Editing a minibinder against a TIGR04076 family protein

The binder covers a surface of a bacterial TIGR04076 family protein where a helical stretch, rich in nonpolar side chains, is flanked by loops bearing prolines, tryptophans and acidic residues.

Target sequence: MMAKVRITVVKRPVHEDLIDAYINKERYPDGFGRCPLWDEKKEFIVENWPDEPADFPCDWAWTDIQRDVAMLLFGANPPWMARPGTAISCCSDGFRPVSFLLERIEE

Starting binder, 90 residues: SELEGFIEVVNNGIKSIEKALKKKDFKKFLKKFNALKNLLEFYAALAQQPGGLDIYFDDPEDRKEVKEVIKEGFEILKELYEEYLKAKNQ

Co-folded model of the target and the binder:
Amino acid sequence: MMAKVRITVVKRPVHEDLIDAYINKERYPDGFGRCPLWDEKKEFIVENWPDEPADFPCDWAWTDIQRDVAMLLFGANPPWMARPGTAISCCSDGFRPVSFLLERIEE
Amino acid sequence: SELEGFIEVVNNGIKSIEKALKKKDFKKFLKKFNALKNLLEFYAALAQQPGGLDIYFDDPEDRKEVKEVIKEGFEILKELYEEYLKAKNQ
């Protein structure tokens, strides 16, 4: 029986104080907002780890979260999560880290 | 068991890496190689700490075997990387 993992974008924080203090304002004169890569699609299925899902828009985010995907696939359940088979992960963008819910699903 | 799942995940990763290498898809090779390497490194670091694997592996005998799976996985990754370097330099 082969499990899969669903990735859901659940929050797109913006650390406005860090942006105001540290962004390169010449490069971003109009500001630096939430990550736009997730505007059109927020749900993805990992079919064959270590392959990222079809249409996954950010290799950076995949690199950050794929270990937690593998962990759910091998059957572990992080004890800090309310429900077994789930994990919360995020990308490593220090200004606007996207938060992902990861869910092991059976098919 | 978590051990059986871990073995399956590692083996599938290896197969995926081998497939990319055989096709000479070096961008995919590096992405897949780095994913499996990162996985093994994390659990190797946990294994060095007393009780580090306990969160993820309930059975004490499985924890011993996970250490061996990690070791063998690194040996295979080393061999695949050497093959990649040879193939890339053709």
């Amino acid at each position: 029986m082969m499990a899969k993992v669903r990735i859901t974008v659940v929050k797109r924080p913006v650390h406005e104080d860090l942006i105001d203090a540290y962004i390169n304002k010449e490069r971003y004169p109009d500001g630096f907002g939430r990550c736009p890569l997730w505007d059109e699609k927020k749900e993805f299925i990992v079919e064959n780890w270590p392959d990222e899902p079809a249409d996954f828009p950010c290799d950076w985010a995949w690199t950050d979260i794929q270990r937690d995907v593998a962990m759910l696939l091998f059957g572990a359940n992080p004890p800090w999560m309310a429900r077994p088979g789930t994990a919360i992960s995020c990308c490593s963008d220090g200004f606007r880290p996207v938060s992902f819910l990861l869910e092991r699903i059976e098919e | 068991s978590e051990l059986e799942g871990f073995i399956e995940v590692v083996n599938n990763g290896i197969k995926s890496i081998e497939k990319a290498l055989k096709k000479k898809d070096f961008k995919k090779f590096l992405k897949k190689f780095n994913a499996l390497k990162n996985l093994l490194e994390f659990y190797a670091a946990l294994a060095q700490q007393p009780g580090g694997l306990d969160i993820y592996f309930d059975d004490p005998e499985d924890r011993k075997e996970v250490k061996e799976v990690i070791k063998e996985g690194f040996e295979i990754l080393k061999e695949l990387y050497e093959e990649y370097l040879k193939a890339k330099n053709q």

The binder's first two helices and a following loop meet the target from Trp49 to the loop around Pro79. All structures and effects on binding here come from computation, not measurement. Edits are always to the binder, and each trial is compared with the best design so far, initially the starting one.

Q: What does K32Y/A35L do? Binder Lys32 rests on target Pro50 and forms a salt bridge with Asp51, while Ala35 grazes Trp49, Pro50 and Gln66.

A: The pair is predicted to weaken binding and is dropped. Tyr32 keeps the Pro50 contact and hydrogen-bonds to Asp51, Leu35 meets Gln66, and binder Asn12 gains a hydrogen bond to target Asn48. This trial cannot separate the two edits.

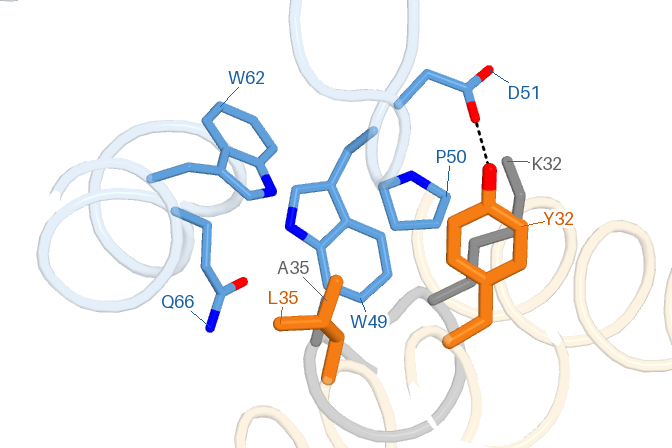
K32Y/A35L near target Pro50, Asp51 and Gln66, with old side chains in gray, new ones in orange and target residues in blue. In every panel, a dashed line is a polar contact in that particular model; the text goes by what most predictions agree on, which may be fewer bonds.

Q: What if A35L comes with V9I? In the binder's first helix, Val9 sits against target Trp49, Leu73 and Phe74.

A: This is a poorer predicted binder and is set aside. Ile9 misses Phe74, and although Leu35 reaches Pro50, Trp62 and Gln66, binder Lys32 leaves Pro50. The extra bulk may shift the fit.

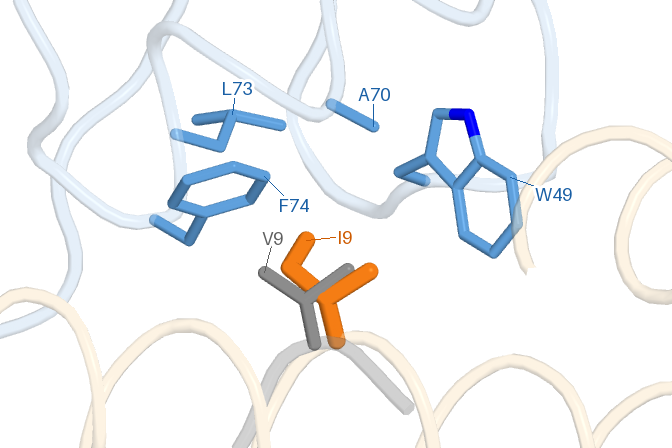
V9I beside target Trp49, Ala70, Leu73 and Phe74.

Q: How does A35L fare alone, replacing that lightly touching alanine in the second helix?

A: It is predicted to be deleterious, so Ala35 stays. Leucine lies against target Pro50 and Gln66, yet the added contact brings no benefit. The space probably suits a methyl group better, and this edit could account for both earlier losses.

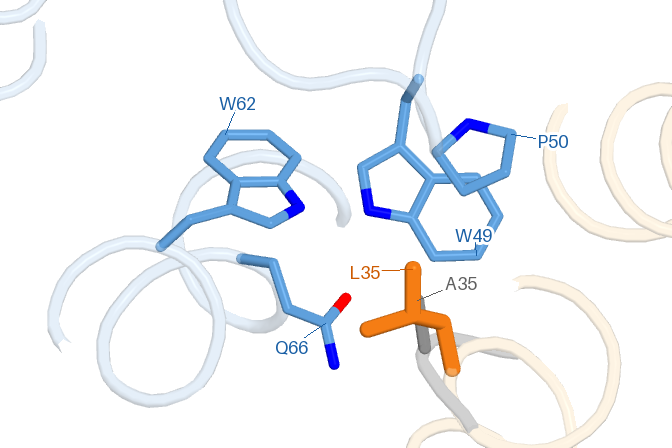
A35L among target Trp49, Pro50, Trp62 and Gln66.

Q: What about G5W, where the binder's glycine only brushes target Phe74?

A: It is expected to reduce affinity sharply and is discarded. The model cannot place this variant reliably, so its contacts are unknown. A large indole may not fit where the first helix passes close to the target.

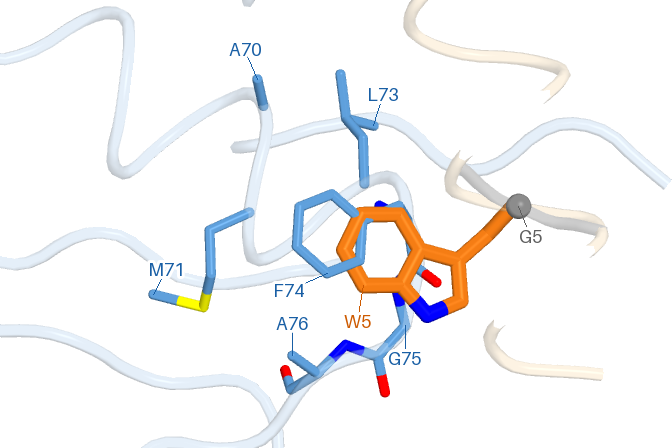
G5W laid onto the earlier design's pose, near target Leu73, Phe74 and Gly75.

Q: What follows from E2F/F6Y/S16N/F57Y? Binder Glu2 skims target Phe74, Gly75 and Ala76, Phe6 and Phe57 both lean on Phe74, and Ser16 meets Pro50.

A: Predicted binding is greatly impaired, and nothing is kept. No dependable pose emerges. New hydroxyls around Phe74 could be costly to bury, but any of the edits might be responsible.

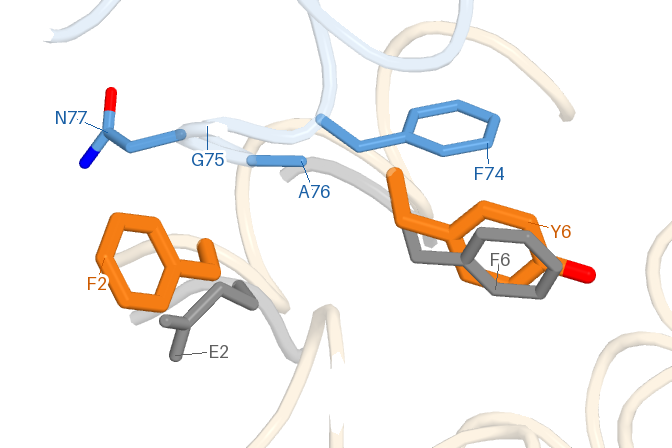
E2F/F6Y near target Phe74, Gly75, Ala76 and Asn77.

Q: And E2S/K32Y/A35L/F42L? Besides positions 2, 32 and 35, this alters binder Phe42, which lies against target Arg67.

A: The set is predicted to be strongly deleterious and is dropped. Its placement is uncertain. Removing an aromatic ring from beside arginine may compound the cost of Leu35, though Ser2 could also contribute.

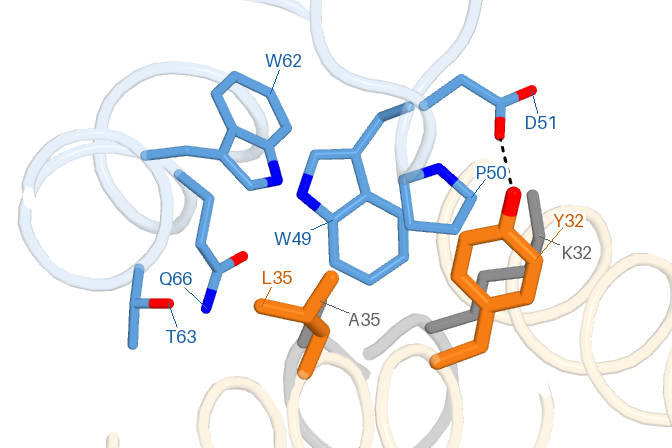
K32Y/A35L near target Pro50, Asp51, Trp62 and Gln66.

Q: What does K32Y do by itself to the lysine that touches target Pro50 and pairs with Asp51?

A: It is predicted to be neutral, and the starting design remains the best so far. Tyrosine rests against both residues and hydrogen-bonds to Asp51, which plausibly offsets the lost salt bridge.

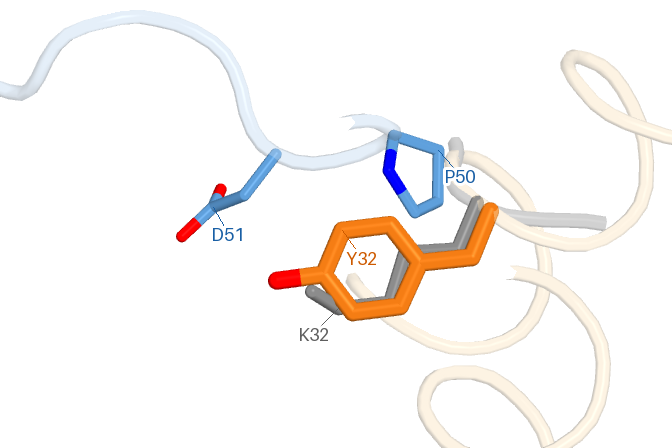
K32Y beside target Pro50 and Asp51.

Q: How about K31N/A35S? Binder Lys31 forms salt bridges with target Glu52 and Asp59, and Ala35 makes only glancing contact.

A: These edits are expected to reduce affinity and are not retained. Asn31 has no lasting contact with the target, while Ser35 still touches it only lightly. Losing a positive charge beside acidic residues is a likely cause, though serine's part is not isolated.

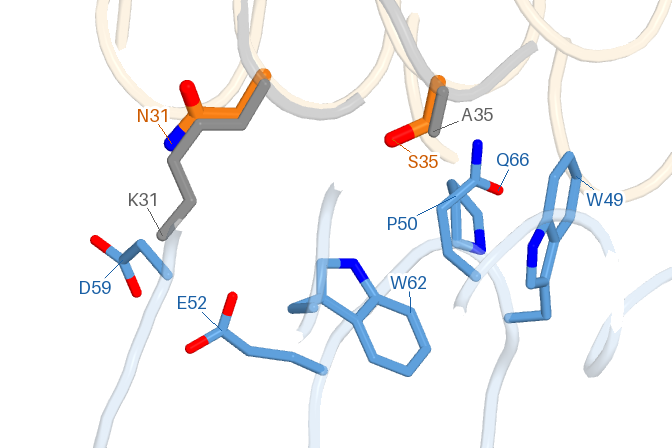
K31N/A35S near target Trp49, Glu52, Asp59 and Gln66.

Q: What comes of S1G/V9A/A35Q/I55L? Binder Ser1 grazes target Phe74, Val9 meets Trp49, Leu73 and Phe74, Ala35 sits near Gln66, and Ile55 rests on Pro79.

A: The result is a much poorer predicted binder, and it is abandoned. The model settles on no trustworthy arrangement. Ala9 may leave the nonpolar patch underfilled and Gln35 may crowd its site, but neither is tested alone.

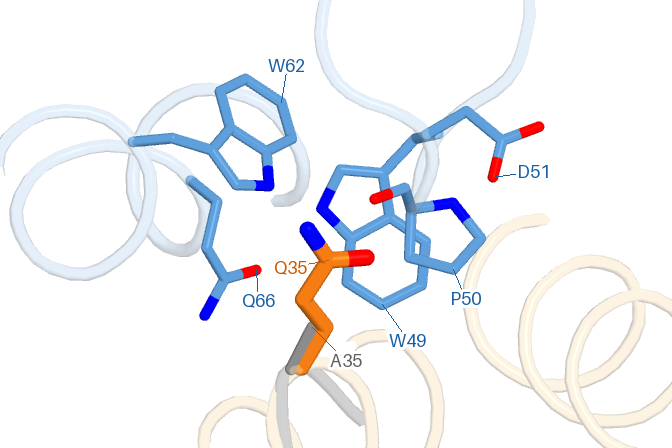
A35Q laid onto the earlier design's pose, near target Trp49, Pro50, Trp62 and Gln66.

Q: What happens with G5H/V9P/Y43L/Y56H? Binder Gly5, Val9 and Tyr43 all border target Phe74, and Tyr56 lies on Met71 and Ala76.

A: The combination is predicted to weaken binding severely and goes no further. There is no reliable complex to inspect. Proline can disrupt a helix, and both tyrosines give way to smaller side chains, so several causes are plausible.

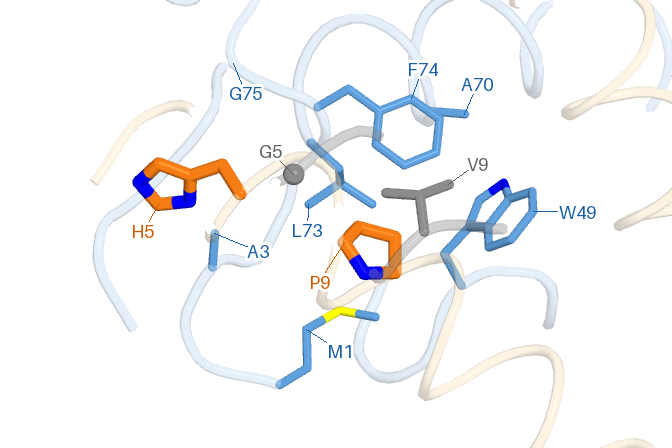
G5H/V9P near target Trp49, Leu73, Phe74 and Gly75.

Q: What is the effect of A35M/F42W, which enlarges the binder's alanine near target Gln66 and its phenylalanine on Arg67?

A: It is predicted to impair binding, leaving the starting design in place. Met35 spreads across Pro50, Trp62, Thr63 and Gln66, and Trp42 stays on Arg67. This fits limited room at position 35, although the tryptophan may share responsibility.

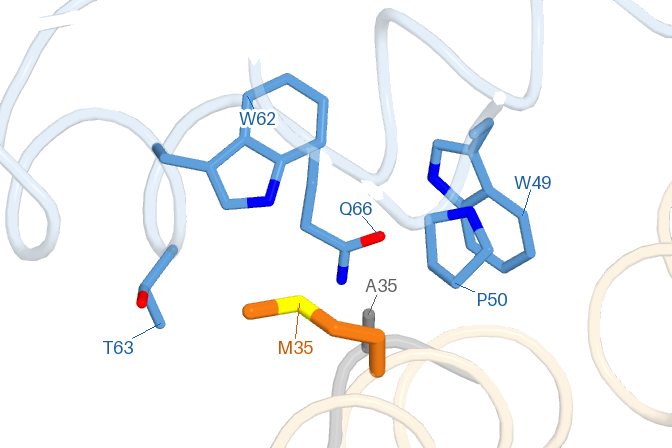
A35M among target Pro50, Trp62, Thr63 and Gln66.

Q: What about I55N, at the binder loop residue that rests on target Pro79?

A: This edit is predicted to be beneficial and gives the new best design so far. Asn55 touches both Pro79 and Trp80, and binder Tyr56 now reaches Trp80 too. Replacing the branched isoleucine may let the two loops settle closer together.

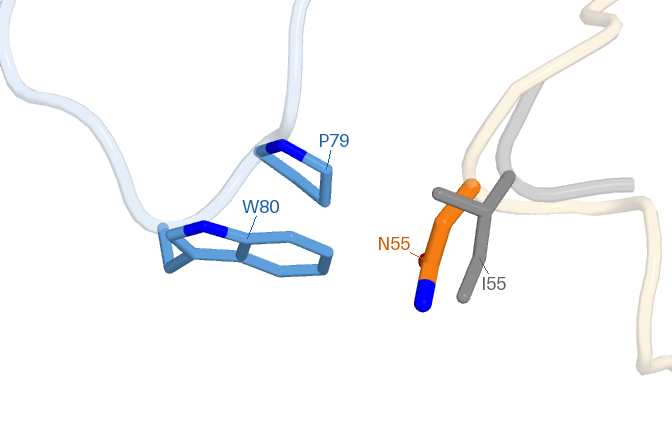
I55N beside target Pro79 and Trp80.

Q: With Asn55 in place, what does E2Q/K32Y do? Binder Glu2 skims target Phe74, Gly75 and Ala76, and Lys32 contacts Pro50 and Asp51.

A: The pair is expected to enhance affinity, and both edits are carried forward. Gln2 nestles against Gly75 and hydrogen-bonds to its backbone. Tyr32 again lies on Pro50 and Asp51, hydrogen-bonding to the latter, while binder Asn38 loses its hydrogen bond to target Gln66. K32Y's earlier neutral prediction makes Gln2 the likelier contributor, but that was on a different background.

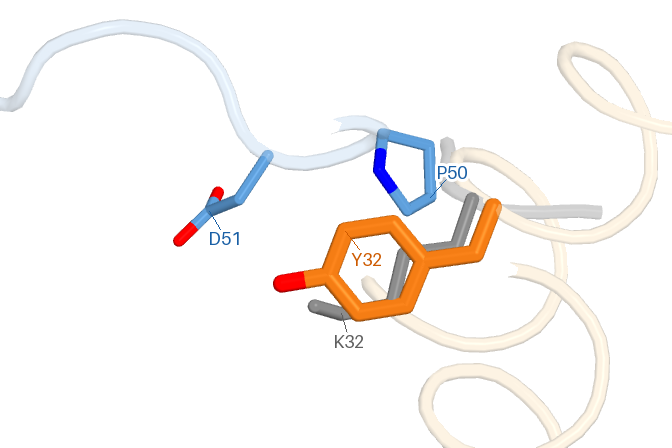
K32Y against target Pro50 and Asp51.

Q: How does V9I/A35L behave on this design, where binder Val9 still meets target Trp49, Leu73 and Phe74, and Ala35 sits lightly near Gln66?

A: It is predicted to be strongly deleterious, and neither edit is adopted. Ile9 again misses Phe74, and Leu35 meets Gln66. Binder Lys31 loses target Asp59, Tyr32 eases off Asp51 and Leu39 moves from Ala70 to Arg67, while Asn12 gains a hydrogen bond to Asn48. Leu35 is the main suspect, though these shifts do not explain the size of the loss.

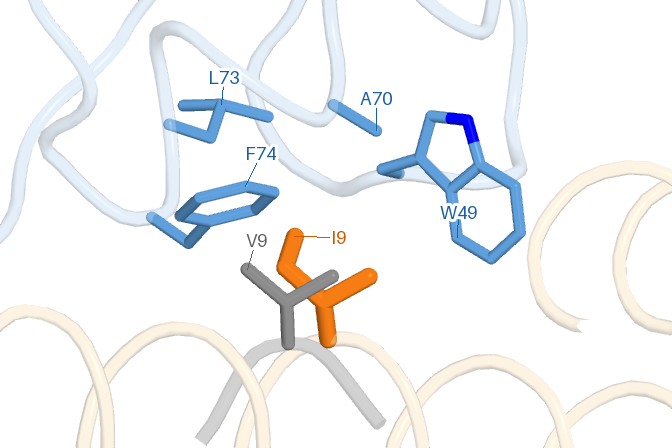
V9I near target Trp49, Ala70, Leu73 and Phe74.

Q: What does S16R/Y32F change? Binder Ser16 and Tyr32 both touch target Pro50, and the tyrosine hydrogen-bonds to Asp51.

A: Predicted binding is essentially unchanged, so the best design so far stands. Phe32 keeps the ring contacts without the hydrogen bond, and Arg16 lies on Pro50 and forms a salt bridge with Asp51. One polar interaction may simply replace the other.

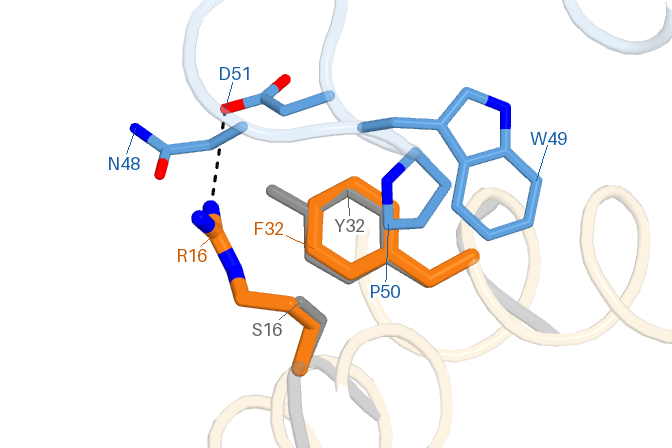
S16R/Y32F near target Asn48, Trp49, Pro50 and Asp51.

Q: What results from E8Q/V9I/S16A/N38D? Binder Glu8 has no lasting target contact, Val9 meets Trp49, Leu73 and Phe74, Ser16 touches Pro50, and Asn38 hydrogen-bonds to Arg67.

A: The set is predicted to strengthen binding and is kept. Asp38 lies against Arg67 and forms a salt bridge with it, Ile9 retains all of valine's partners, Ala16 stays on Pro50, and Gln8 remains free. Binder Ala35 now rests on target Trp49. Lys31 loses Asp59, Tyr32 eases off Asp51 and Leu39 leaves Ala70, so those contacts appear dispensable. The new charge pair is an appealing explanation, but no edit is isolated.

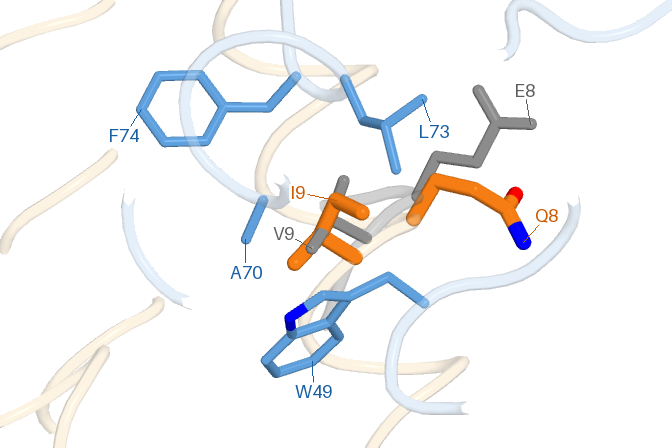
E8Q/V9I near target Trp49, Ala70, Leu73 and Phe74.

The best design overall carries E2Q/E8Q/V9I/S16A/K32Y/N38D/I55N. It is a far better predicted binder than the start, with a confidently modelled interface.

Final binder: SQLEGFIQIVNNGIKAIEKALKKKDFKKFLKYFNALKDLLEFYAALAQQPGGLDNYFDDPEDRKEVKEVIKEGFEILKELYEEYLKAKNQ

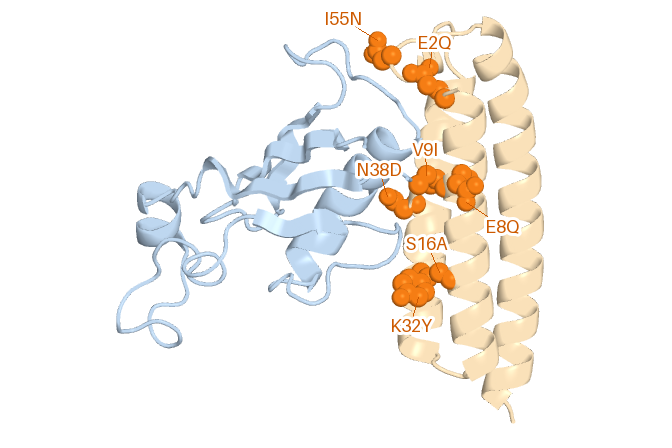
The final complex, with the target in pale blue, the binder in pale orange and side chains that differ from the start as orange spheres.

Q: What does this target want from a binder?

A: The predictions favor a nonpolar center, with binder Phe6, Tyr43 and Phe57 around target Phe74, valine or isoleucine at position 9 spanning Trp49, Leu73 and Phe74, and Leu36 on Trp49. Around it they favor matched charges, with binder Lys31 facing target Glu52, and Asp38 joining Phe42 at Arg67. Position 32 accepts lysine or an aromatic ring beside target Pro50 and Asp51. At the edges, binder Gln2 offers a hydrogen bond to the target's Gly75 backbone, and Asn55 and Tyr56 engage the loop carrying Trp80. Among the retained edits, only I55N shows a predicted benefit on its own.

The predictions also favor keeping binder Gly5 and Ala35 small, so avoid tryptophan at 5 and leucine at 35. Variants that replace several residues around target Phe74 at once, including its aromatic partners, fare very poorly, and added contact alone does not ensure stronger predicted binding.